Q: The target is a DUF6461 domain-containing protein from Microtetraspora: MSSVTGVMVAHYDELLDELRQLDPYITEAMAWVVVRGRDVRLTVDDVVSRLGGDSGTISRRLPLPPSADPTAAAFEQRGDNVLIVASNTYGFSRPEVLAALTKDAQAWGFWWLVNNAHKLFYAADGHLVTTVQIPDFDGHLPCGGENPQALDSYLDGLRALAEEKCEDDEAGDYGVSYPDWPTALATVEAMTGVRLEASWFMQEQLCVSRVPRLS

The starting binder is: GLIKYVAAAYFLVDPNADPDKSAKRMRIYMVKAEDADEAVARLRRILADLGPVIFRLFRTDGFPPLHEERVR

Predicted starting complex, target first:
Amino acid sequence: MSSVTGVMVAHYDELLDELRQLDPYITEAMAWVVVRGRDVRLTVDDVVSRLGGDSGTISRRLPLPPSADPTAAAFEQRGDNVLIVASNTYGFSRPEVLAALTKDAQAWGFWWLVNNAHKLFYAADGHLVTTVQIPDFDGHLPCGGENPQALDSYLDGLRALAEEKCEDDEAGDYGVSYPDWPTALATVEAMTGVRLEASWFMQEQLCVSRVPRLS
Amino acid sequence: GLIKYVAAAYFLVDPNADPDKSAKRMRIYMVKAEDADEAVARLRRILADLGPVIFRLFRTDGFPPLHEERVR
């Protein structure tokens, strides 16, 4: 569970391809986040409230509309975890949002935009503990946060990606398509034990149309 | 120095289908170039044999897209 494998990366590569069959542009901006309470189980209502949403407006519907989604987020209670999928991704980049989300709790996630803005993150107890970026061509894996090393045991997949990119760059072999987002999503699974399936998006989930802290 | 660019390239699942109405596969490409014109030229060469419908170019540190090219 702590190591990212090629099979896990392929799973998420296939998941993203399946989503694109619904809408070819649907994967240009997404966030996948798992939240777990420390001492008390957090509910979907609790998490919606932490994000500034109105839990009284939760409705069951498909989590992603066909295009240009104004929906703020979709949620699922899965045991001790609350799962979040959103297309309005910049909210999770803001430390104050993660602080509100993780009061007496932990959160792991990956958000991205097609312009390569992105962050893999671990937040806990009001703090942004670790951030990780998709590696560039220089052989290094950029890590930040209050404890940049806290996720080190989960990062073998991203480090292997960094090495591959560096070798290709040194050989002048540009234009390789790398499994960047699938590798980051696989890393979230490794950290949390929670797998995201394409079928999740084909089922009704608990949705909130307005989640102010995410906008 | 060289600047990093990202391209989202879209490919038809069925090559004979209507490009505007049909299922697509998307792949992300990264290239290094001195400027956007060179990045586009490199992407045209990389993508020539792959046959995308459209690609969109971004700088890795910027938004919105710098270039959009309908290949088909």

A: All structures and outcomes here are computed, with effects on binding inferred from predicted complexes rather than measured.

Q: The starting binder is the first reference. Its A8, in strand 1, grazes target V114. What consequence does A8→G have for binding?

A: Binding is predicted to weaken, and the variant has no reliable pose. Glycine removes a methyl group and frees the backbone, which may unsettle the strand.

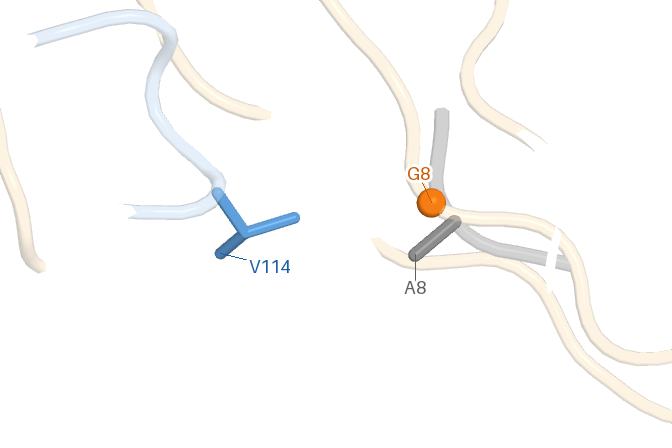
Binder mutation A8→G beside target V114, with the old side chain gray, the new one orange and target residues blue. These views use one predicted model apiece and draw its polar contacts as dashes; the text counts only contacts that most of the models share.

Q: Binder R42, in the helix, brushes target Y174, while F58, in strand 3, rests against target V114 and N115. Does R42→Q/F58→Y improve recognition?

A: No, predicted recognition is about the same. Q42 makes no lasting contact, and Y58 keeps both partners, probably because it retains the aromatic ring.

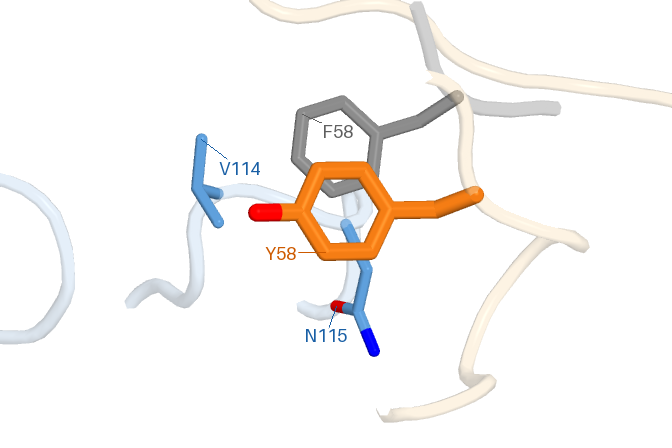
The F58→Y mutation with target V114 and N115.

Q: Binder V31, in strand 2, has no consistent target contact. Does V31→E do anything to binding?

A: Yes, it is predicted to weaken it greatly, leaving no dependable pose. Lost contacts cannot explain that. Valine favors strands, and a charged replacement may disturb the binder's own packing.

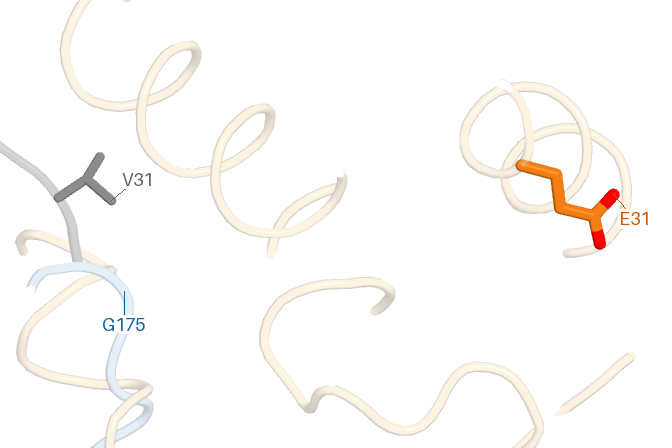
V31→E laid onto the reference pose, near target G175.

Q: How would you describe the impact of F58→Y alone, at the binder's contact with target V114 and N115?

A: Negligible, by prediction. The ring keeps its contacts, and binder D61 gains hydrogen bonds to the backbone of target N115 and A117. The extra hydroxyl seems tolerated, but the reference stays.

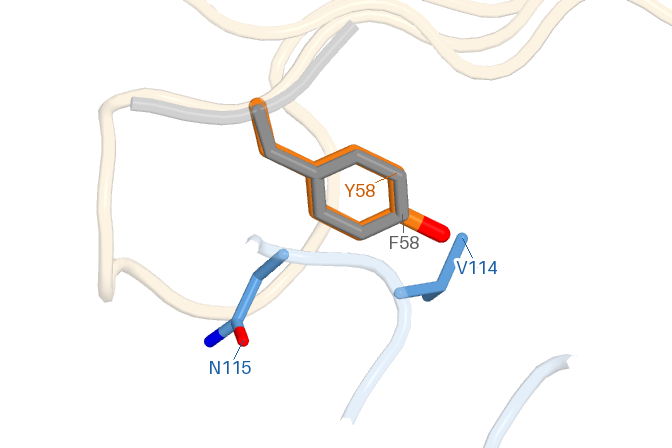
F58→Y with target V114 and N115.

Q: If the binder carried F58→N at that same contact, would binding get stronger?

A: No, it is expected to weaken, and the pose becomes uncertain. Small, polar asparagine probably cannot cover target V114 and N115 as either ring does.

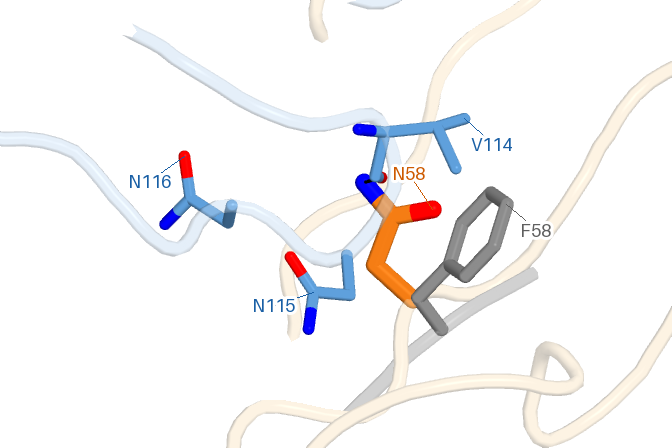
F58→N with target V114, N115 and N116.

Q: Binder M30, in strand 2, lies against target F137, and R59, in strand 3, skims target N115. Could M30→F/R59→K cost the binder some grip?

A: No, the modelled grip stays much as before. F30 touches target N116, F137 and Y178, while K59 still only skims N115. The wider nonpolar contact brings no evident benefit in this pairing.

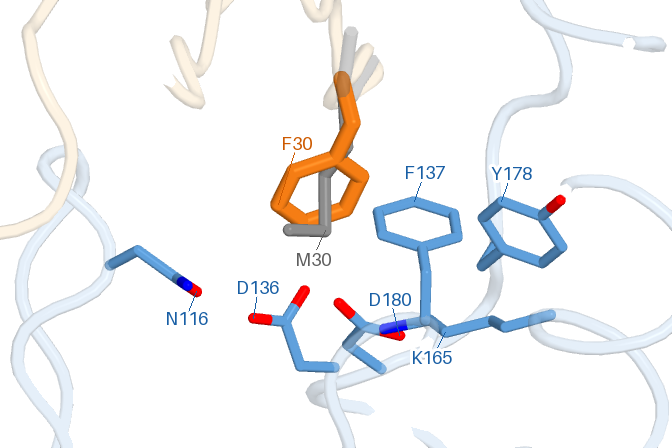
M30→F with target N116, D136, F137, K165, Y178 and D180.

Q: Binder K24, in strand 2, leans on target P24. What does K24→E mean for binding?

A: Essentially no predicted change. E24 only grazes target D17 and Q21, and binder R27 gains a salt bridge with target D13. Tolerance of a charge reversal suggests a peripheral position.

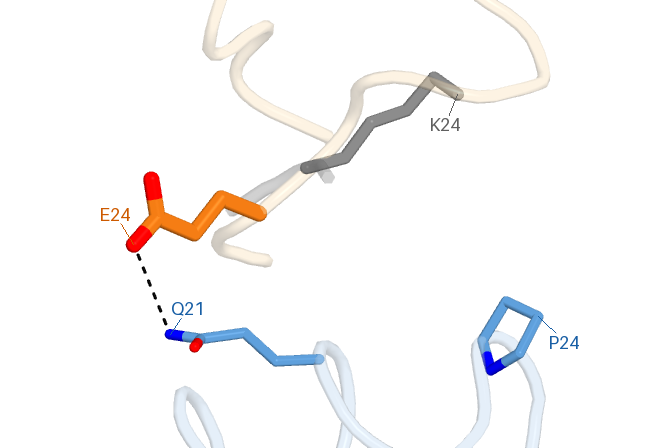
K24→E with target Q21 and P24.

Q: Does R42→F, replacing the binder arginine that brushes target Y174, confer better recognition?

A: No, predicted recognition worsens, with no convincing pose. Since the variant containing glutamine held up, the charge seems dispensable, and the trouble may be a rigid, nonpolar ring.

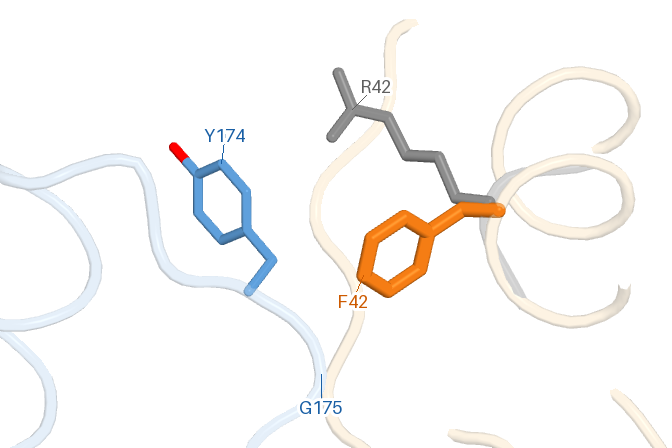
R42→F laid onto the reference pose, near target Y174 and G175.

Q: Binder I28, in strand 2, contacts target W181 and hydrogen-bonds through its backbone to target S177. Does I28→T affect binding at all?

A: Yes, it is predicted to strengthen it, and this variant becomes the reference. T28 keeps both interactions, and binder V6 gains contact with target N115. Threonine preserves the branching that suits strands and may fit better by being smaller, though the contacts hardly explain the gain.

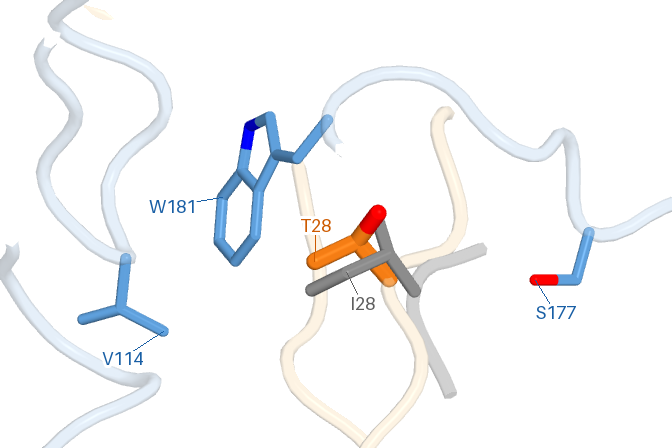
I28→T with target V114, S177 and W181.

Q: In this reference, binder K24 lightly touches target D17, R20 and Q21. How would you rate the impact of K24→W?

A: Most likely negligible, according to the prediction. W24 settles against target P24, but this position seems indifferent to bulk as well as charge.

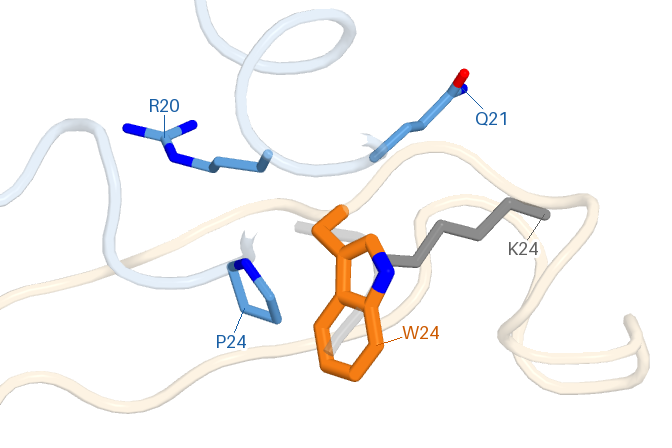
K24→W with target R20, Q21 and P24.

Q: Binder M26, in strand 2, nestles against target R20, T27 and W181. Would the binder hold more strongly with M26→Y?

A: No, predicted binding is far weaker, and no credible pose emerges. Flexible methionine can bend among those neighbors, where a broad, stiff ring probably cannot fit.

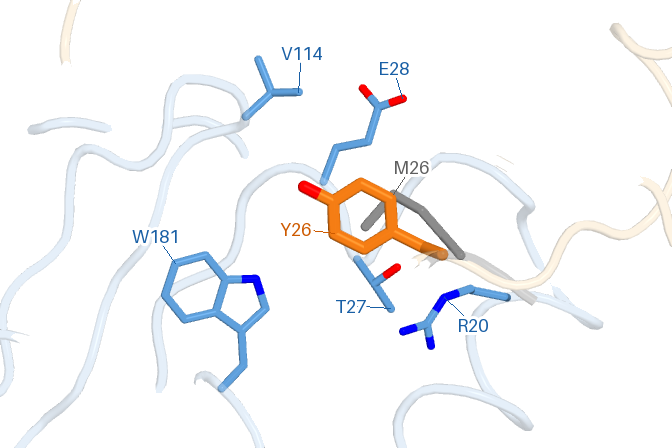
M26→Y with target R20, T27, E28, V114 and W181.

Q: Binder D20, in a loop, grazes target P24 and Y25, and F58 still covers target V114 and N115. Could D20→S/F58→L loosen the grip?

A: Yes, the predicted grip loosens greatly and the pose is unresolved. Losing the ring would fit the asparagine result, but neither mutation appears alone, so either could be responsible.

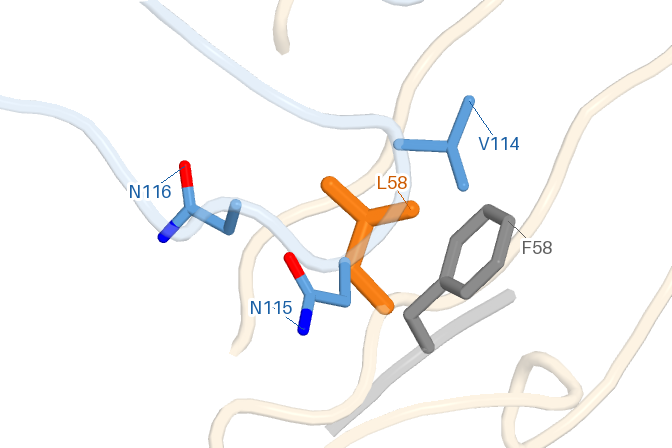
F58→L with target V114, N115 and N116.

Q: Binder M30 now sits against target D136 and F137. What is the consequence of M30→R?

A: Predicted binding becomes much stronger, making this the reference. R30 keeps both contacts, reaches target K165 and Y178, and hydrogen-bonds to Y178 and the backbone of D136 and K165. Binder K4 loses its salt bridge with D136 but gains contact with F137. Arginine probably suits this site because its stem packs while its tip donates hydrogen bonds, which neither methionine nor phenylalanine offers.

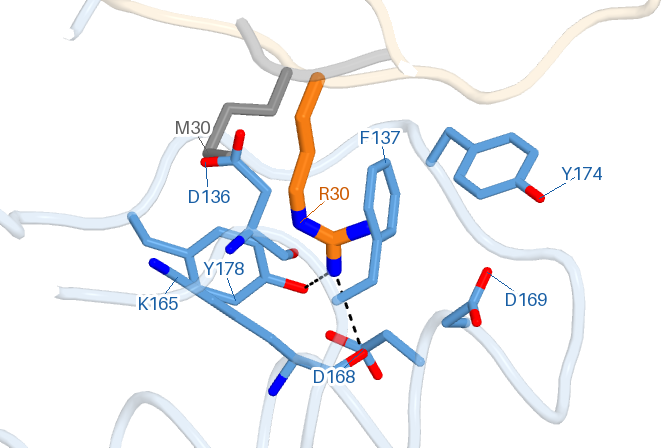
M30→R with target D136, F137, K165, D168, D169, Y174 and Y178.

Q: Neither binder V13, in a loop, nor I54, in strand 3, touches the target consistently. Does V13→K/I54→V improve recognition?

A: Yes, predicted recognition improves, and both mutations join the reference. K13 hydrogen-bonds to target Q21, and the backbone of binder P19 to target R20, while V54 remains out of contact. Lysine's reach may help, but the two mutations cannot be credited separately.

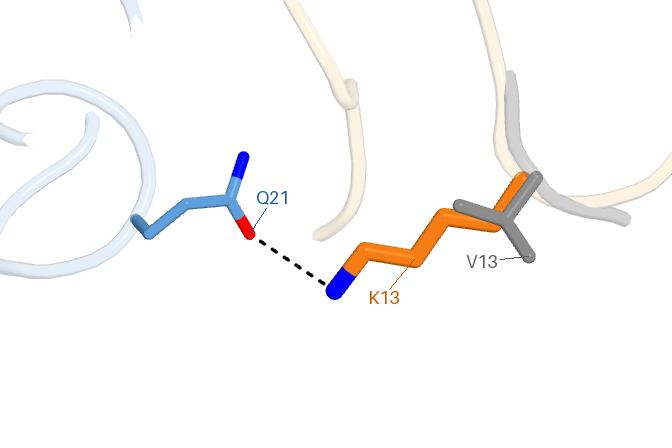
V13→K with target Q21.

Q: Binder Y29, in strand 2, lies along target G175, V176 and S177. Does Y29→H change binding?

A: Yes, it is predicted to weaken it greatly. H29 retains only S177, and binder M26 loses contact with target W181. The smaller, more polar ring probably covers too little of this loop.

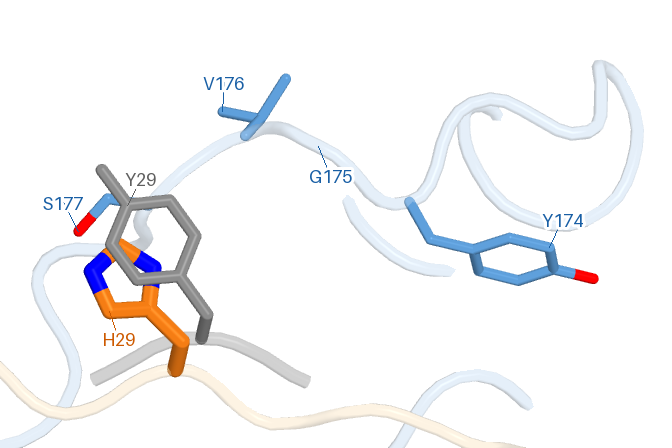
Y29→H with target Y174, G175, V176 and S177.

Q: Which design is best overall?

A: The one carrying V13→K/I28→T/M30→R/I54→V, which has a confidently modelled interface and is predicted to bind far better than the start.

Its sequence is: GLIKYVAAAYFLKDPNADPDKSAKRMRTYRVKAEDADEAVARLRRILADLGPVVFRLFRTDGFPPLHEERVR

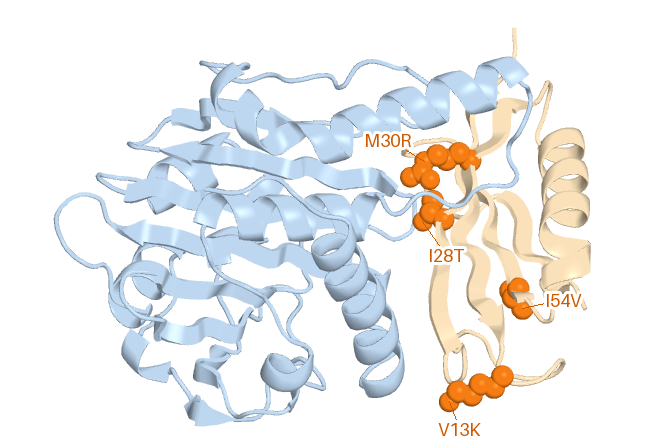
The final complex, with the target pale blue, the binder pale orange and side chains that differ from the start as orange spheres.

Q: What does this target want from a binder?

A: The predictions favor an interface centered on binder strand 2. That means flexible methionine at 26 against target W181, threonine at 28 with its backbone bonded to target S177, and tyrosine at 29 along target G175 to S177. Arginine at 30 brings the largest gain, and in the final model it lies on target F137 and forms salt bridges with D136 and D180. Binder R27 pairs with target D13 and D17, and binder K32 with target D169, although neither is varied.

Beyond that strand, they favor an aromatic ring at binder position 58 over target V114 and N115, and lysine at 13 together with valine at 54. Binder position 24 appears permissive. They disfavor glycine at 8, tyrosine at 26, histidine at 29, glutamate at 31, phenylalanine at 42, asparagine at 58 and the D20→S/F58→L pair, so even residues with little target contact need care.